The target was a protein dehydratase from Rhodospirillales.

Target sequence: MGQTVSKEAYLAMQGEEMAAGSWFHIDQARINQFADATGDHQFIHVDTERAAATPFGTTIAHGFLSLSLLPHLNAEISVKPENVAMQINYGLNKVRFINPVKVGSDVRVRNKILSIEEKGPGRLLITTEVTMDIKGEERPAFIAETLTMTVLEDG

Starting minibinder sequence: GSVFRLDVDEIEGLTDYQRDGLRLLKALAKQLDKTGLSPEEKLRRAREDAEGFLDVAQQYFPDEVEDYREALEFGAEAYREFLASQ

Backbone model:
Amino acid sequence: MGQTVSKEAYLAMQGEEMAAGSWFHIDQARINQFADATGDHQFIHVDTERAAATPFGTTIAHGFLSLSLLPHLNAEISVKPENVAMQINYGLNKVRFINPVKVGSDVRVRNKILSIEEKGPGRLLITTEVTMDIKGEERPAFIAETLTMTVLEDG
Amino acid sequence: GSVFRLDVDEIEGLTDYQRDGLRLLKALAKQLDKTGLSPEEKLRRAREDAEGFLDVAQQYFPDEVEDYREALEFGAEAYREFLASQ
């Protein structure tokens, strides 16, 4: 699961790429649950017969389903400084969906820390390039630039 | 109905996009066979449903979306002509 380092060691990790995470399986049940949660029941995601007639050949995951997996998938490969009081999903600078994730695919994440900025006492803004690989595919599912605010304890 | 009897593989001179468009419209219209709708209404709804594919194609294949859109318009017209000939 992730690891904890000193604040100084953490700041030194700017530009570092983390080891890739474990493969995570995307099945139709998960896609259907996401459709139910969001209301996005477009046939390309939930209708196996109609989706099979498209150039995709099968149903595909919502792009936002793939993106929504980041808190779970990042936990395995994350590094954080000592004395964290909280970490906040602060936002994204950009996301580009590149390759559809077909039902039955395995995905994983790779992270590269682009920058760590101190925004005030005990407040670090981490900008991370996240790439989601699809097993057996050259093109990733997406590339995103994520923003995390890490708030350190006073003492 | 009669929309499903057009054999896309027998039509010569189609681009790959045009063939995909015809196949998609056929499959979408076939899902409406149980509704009792006219062949023309099935085709109209199939073309509407294909917008869902175009929305996703815009996300993943933005450079090809217009080719797919043109193929779907081509296919809808081809099926309308086929239906009118029955």

Every structure and every change in binding described here was predicted by a computational model, not measured.

The takeaway for the first candidate, Y60F, was that predicted binding held about steady. Tyr60, in the binder's second helix, lay against target Phe97 and the adjoining loop residues Ile98, Asn99 and Pro100. Phenylalanine kept all these partners, and the binder's neighbouring Phe61 gained a contact with Pro100. Because the substitution removed only a hydroxyl group, the ring appeared to be the useful part of the side chain. The starting design remained the incumbent.

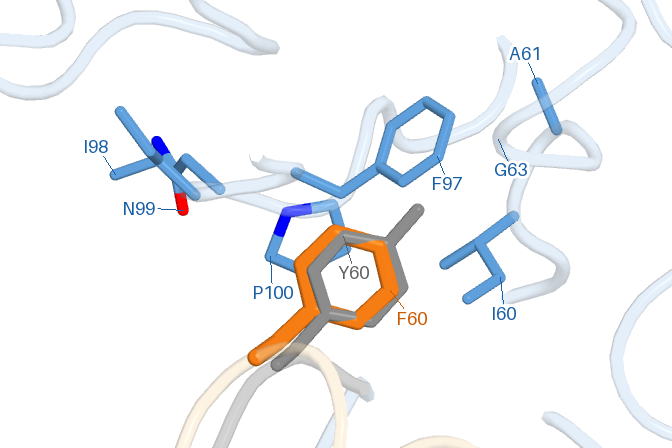
Y60F, with the old side chain in gray, the new one in orange and target residues, including Phe97, Ile98, Asn99 and Pro100, in blue. Throughout, dashed lines are the polar contacts of just the one model drawn; the text counts only contacts that most of the models share.

With L28W, G52H and Q59W, the modelled complex seemed more loosely bound. In the incumbent, Leu28 of the first helix rested against target Phe43 and Arg50, while in the second helix Gly52 grazed target Gln42 and Gln59 met target Phe97. The candidate could not be placed reliably on the target, so its new contacts were unknown. All three substitutions added bulky rings, which may have crowded the interface, but none could be blamed individually and none was kept.

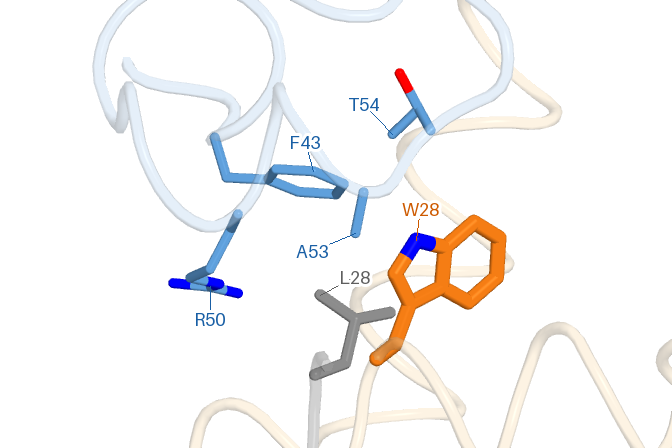
L28W beside target Phe43, Arg50, Ala53 and Thr54.

With Y60M, the binder was predicted to hold the target less firmly. Tyrosine had lain along the target stretch from Phe97 to Pro100, whereas the methionine candidate yielded no dependable arrangement. Methionine is hydrophobic, but it is flexible and lacks a broad, flat face. Since phenylalanine had been tolerated, the site seemed to need the shape of a ring as well as nonpolar character. The binder retained Tyr60.

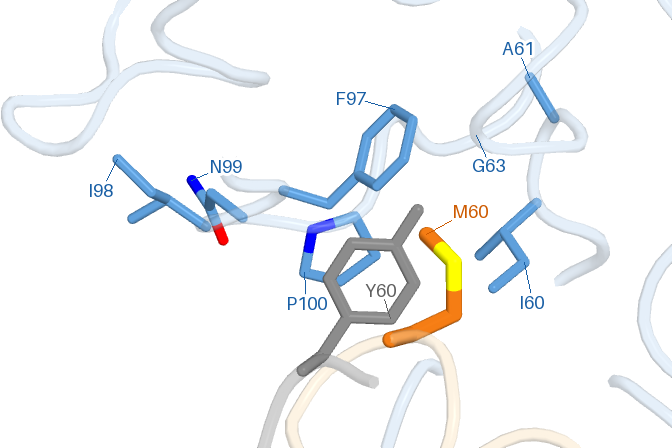
Y60M near target Ile60 and the stretch from Phe97 to Pro100.

Incorporating L24A, F53Q and D55L reduced the predicted affinity. The binder's Leu24, in the first helix, had touched target Ala53 and Thr54. In its second helix, Phe53 had covered the target loop residues Thr54, Pro55 and Phe56, and Asp55 had only brushed target Gln42. No trustworthy placement emerged for the candidate. Shortening the leucine and making the aromatic position polar plausibly removed nonpolar cover from one continuous patch, although the three effects could not be separated. The incumbent stood.

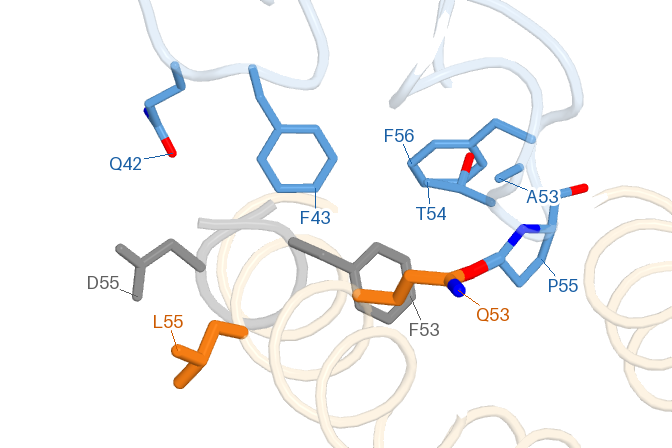
F53Q and D55L with target Gln42, Phe43, Thr54, Pro55 and Phe56.

With Y60I, the candidate likely ranked below the incumbent in predicted binding. Its position on the target was uncertain, so there was no telling whether isoleucine reached the surface from Phe97 to Pro100 that tyrosine had covered. Isoleucine is shorter and branches close to the backbone, which makes it a poor mimic of a projecting ring. Taken with the methionine result, this strengthened the inference that binder position 60 favored an aromatic side chain, and tyrosine stayed.

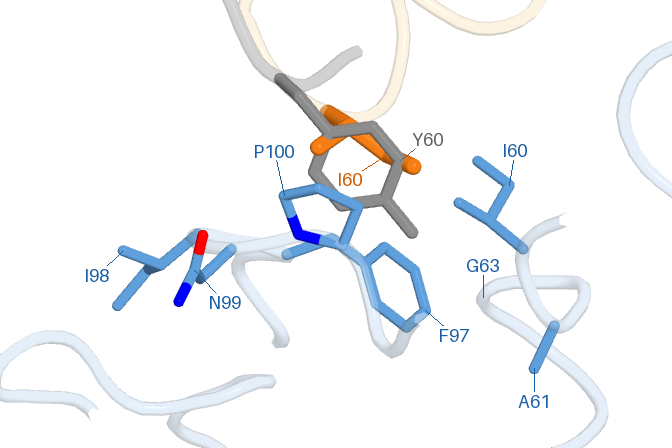
Y60I facing target Phe97, Ile98, Asn99 and Pro100.

For F61M, the takeaway was that predicted binding improved. Phe61, in the binder loop after the second helix, had leaned on target Phe56, and methionine preserved that contact. Next door, the binder's Tyr60 gained a contact with target Ile60. A slimmer, more flexible side chain may have fitted against Phe56 while leaving the tyrosine room to settle. Methionine thus suited one position after faring poorly at the adjacent one, and this candidate became the incumbent.

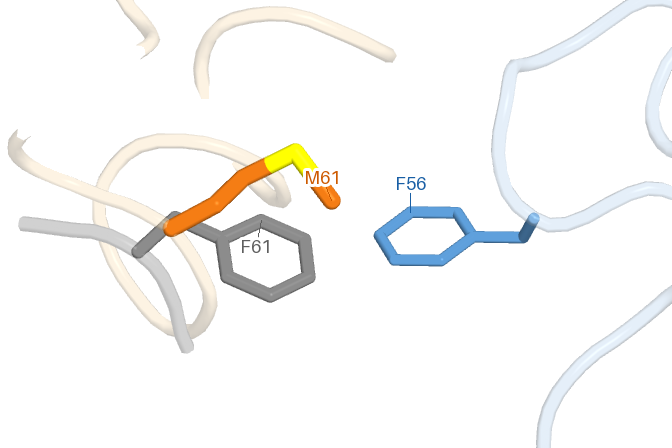
F61M against target Phe56.

With Q31H, the overall complex seemed more tightly bound in the prediction. Gln31, in the binder's first helix, had formed a hydrogen bond to target Glu49 and rested against target Arg50. Histidine kept only the Arg50 contact. Elsewhere, binder Tyr60 gained target Phe56 as a partner, while binder Val56 lost its contact with target Ile44. An imidazole ring can lie favorably along an arginine side chain, and this or the shift in packing may have outweighed the lost hydrogen bond. His31 was carried forward with Met61.

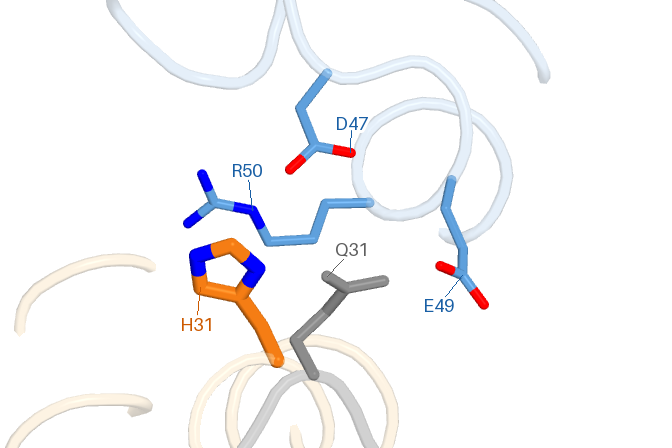
Q31H near target Asp47, Glu49 and Arg50.

With L28V, the modelled binder held the target less firmly. Valine at this first-helix position touched the same target residues as leucine, Phe43 and Arg50, so the partners alone did not explain the decline. Valine is shorter and less favorable in a helix, and either property might have mattered in this particular sequence. The incumbent kept Leu28.

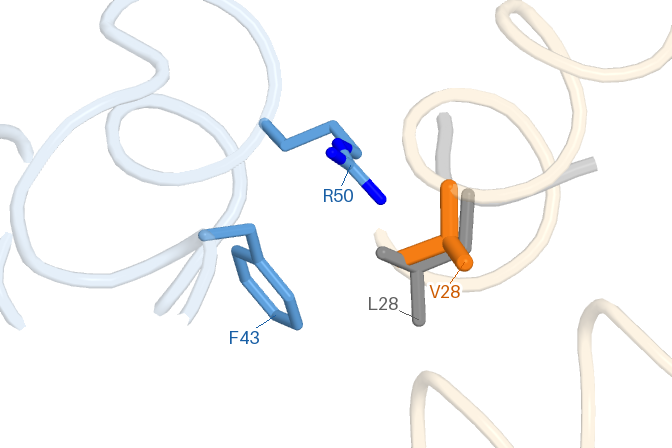
L28V beside target Phe43 and Arg50.

Incorporating L28I and H31K sharply reduced the computed affinity. Isoleucine retained the leucine's contacts with target Phe43 and Arg50. Lysine, like histidine, lay against Arg50, and it added a salt bridge to target Asp47. These contacts gave no clear reason for so large a loss. A positive charge next to Arg50 may have been costly, or the branched isoleucine may have fitted the helix poorly. A new salt bridge was evidently no guarantee of a better design, and both substitutions were dropped.

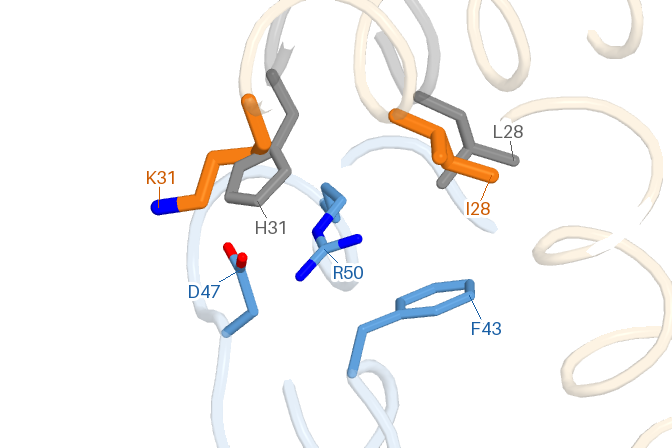
H31K and L28I with target Phe43, Asp47 and Arg50.

With H31D, V56I and Y60L, the candidate likely ranked far below the incumbent in predicted binding. The incumbent's His31 had met target Arg50, and its Val56, in the second helix, had met target Phe56. Its Tyr60 had reached target Phe56, Ile60 and the whole stretch from Phe97 to Pro100. The candidate had no reliable bound position. Loss of the aromatic ring was a reasonable suspect, given the earlier methionine and isoleucine results, but the other substitutions could also have contributed. None was adopted.

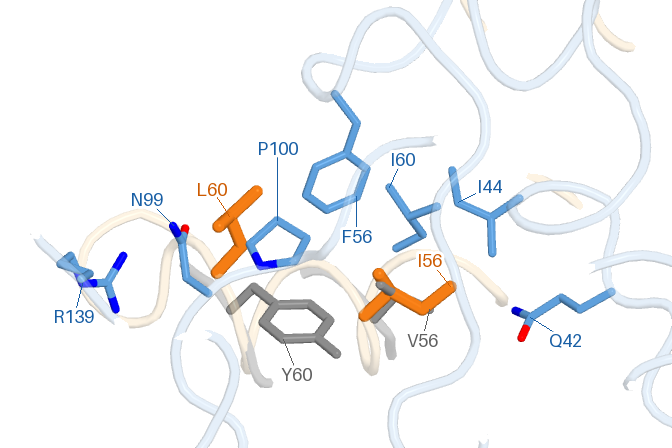
Y60L and V56I, laid onto the earlier design's pose, near target Ile44, Phe56, Ile60, Asn99 and Pro100.

The takeaway for Y17H was that computed binding stayed about the same. Neither tyrosine nor histidine at this site in the binder's first helix made a lasting contact with the target. Exchanging one ring for another outside the interface apparently mattered little, and the incumbent retained Tyr17.

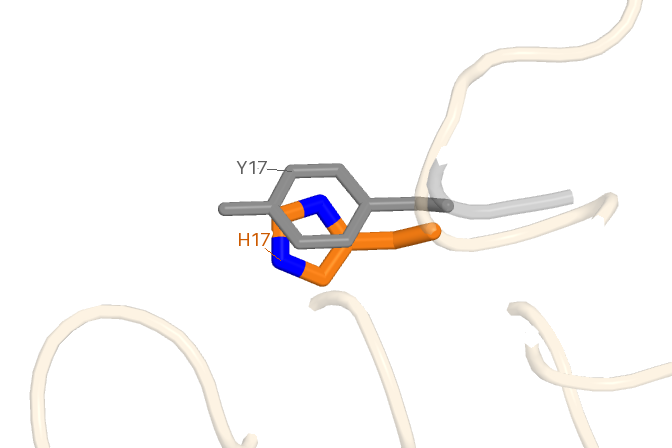
Y17H, with no target residue close enough to be drawn.

With F53N, the predicted complex seemed much more loosely bound. The binder's Phe53 had spread across target Thr54, Pro55 and Phe56, whereas the asparagine candidate could not be positioned with any certainty. Proline and phenylalanine offer nonpolar rings that pair well with an aromatic face, and a small polar amide would cover them poorly. This single substitution implicated Phe53 as an anchor, consistent with the earlier candidate that contained F53Q. The phenylalanine was kept.

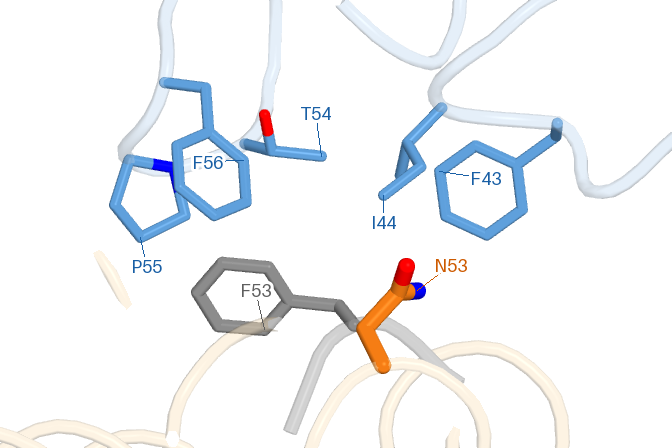
F53N among target Phe43, Ile44, Thr54, Pro55 and Phe56.

With L24V, the binder was predicted to grip the target less firmly. In the incumbent, Leu24 touched target Ala53, while valine touched target Thr54 instead. Binder Asp20 gained a contact with target Pro55, but binder Asp49 lost a salt bridge to target Arg50, and Tyr60 parted from target Phe56. The smaller side chain may have let the binder sit differently, with costs well beyond the first helix. The substitution was set aside.

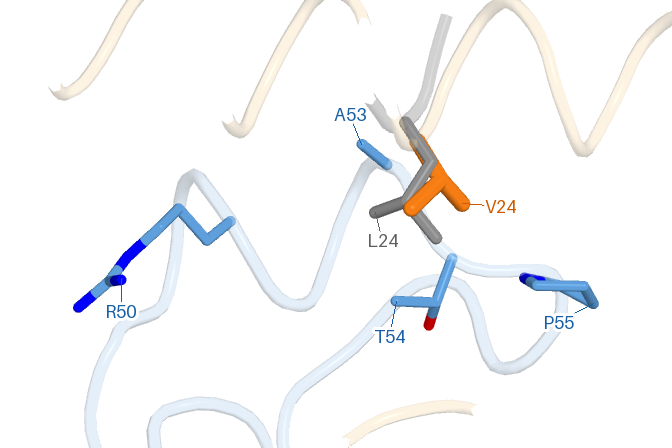
L24V near target Arg50, Ala53, Thr54 and Pro55.

Incorporating V3P and L24I boosted the predicted affinity. Position 3, in a loop near the binder's amino terminus, had no persistent target contact before or after. Ile24 exchanged target Ala53 for Thr54, as valine had, and the salt bridge from binder Asp49 to target Arg50 again disappeared. This time, however, binder Tyr60 kept its contact with target Phe56. Isoleucine preserves the volume of leucine, which might explain the difference from valine, although an effect of proline on the binder's own structure could not be excluded. Both substitutions entered the incumbent.

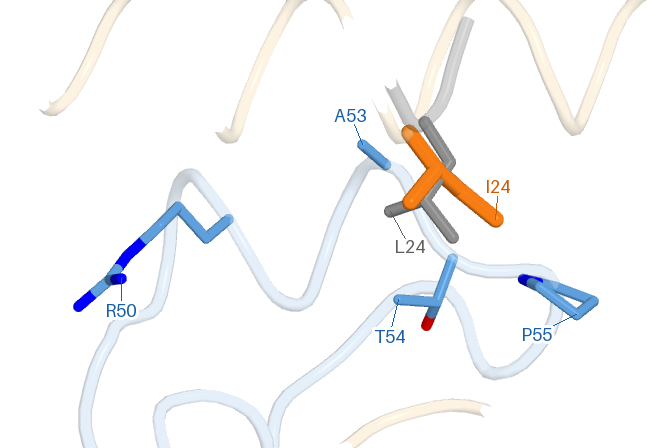
L24I near target Arg50, Ala53, Thr54 and Pro55.

With G21A, L28V and E73R, the candidate likely ranked above the incumbent in predicted binding. Neither position 21 in the binder's first helix nor position 73 in its third made a steady target contact, before or after. Val28 touched target Arg50 but gave up the leucine's contact with target Phe43. Meanwhile, binder Asp49 met Phe43 and recovered its salt bridge to Arg50, and binder Ala27 also came against that arginine, although His31 lost a hydrogen bond it had been making to it.

L28V had been unfavorable alone, so either its effect depended on the surrounding sequence or its companions outweighed it. Alanine in place of glycine may have steadied the first helix, but no candidate isolated that change. All three substitutions were carried forward.

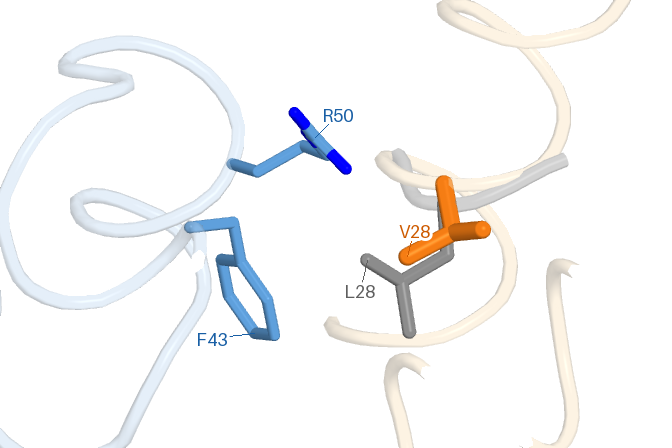
L28V in this candidate, with target Phe43 and Arg50.

That candidate was the best design overall. It combined V3P, G21A, L24I, L28V, Q31H, F61M and E73R, had a confidently modelled interface and was predicted to bind far better than the starting design.

Final sequence: GSPFRLDVDEIEGLTDYQRDALRILKAVAKHLDKTGLSPEEKLRRAREDAEGFLDVAQQYMPDEVEDYREALRFGAEAYREFLASQ

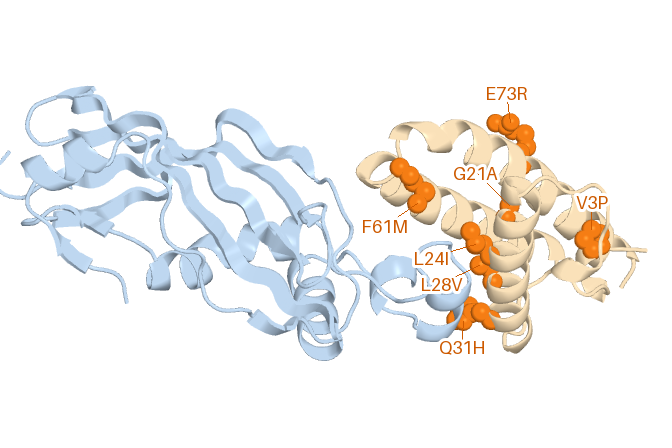
The whole final complex, with the target in pale blue, the binder in pale orange and the side chains that differ from the start as orange spheres.

Against this target, the predictions favored two aromatic anchors on the binder's second helix. Phe53 covered target Phe43 and the loop from Thr54 to Phe56, while position 60, as tyrosine or phenylalanine, lay along target Phe97 to Pro100. Around them, the binder's Val56 and Met61 met target Phe56, with flexible methionine preferred to phenylalanine at 61. Its Gln59 rested on target Phe97 and its Tyr68 on target Pro55.

On the first helix, the predictions favored a nonpolar residue the size of leucine or isoleucine at 24, and histidine at 31. That histidine joined the binder's Ala27, Val28 and negatively charged Asp49 around target Arg50, though valine at 28 was favored only in combination with other changes. The predictions argued against a polar amide at binder position 53, a nonaromatic residue at 60 and a smaller side chain at 24. Tryptophan at 28 or 59 and a charged residue at 31 also warranted caution, but that evidence came only from candidates with several substitutions.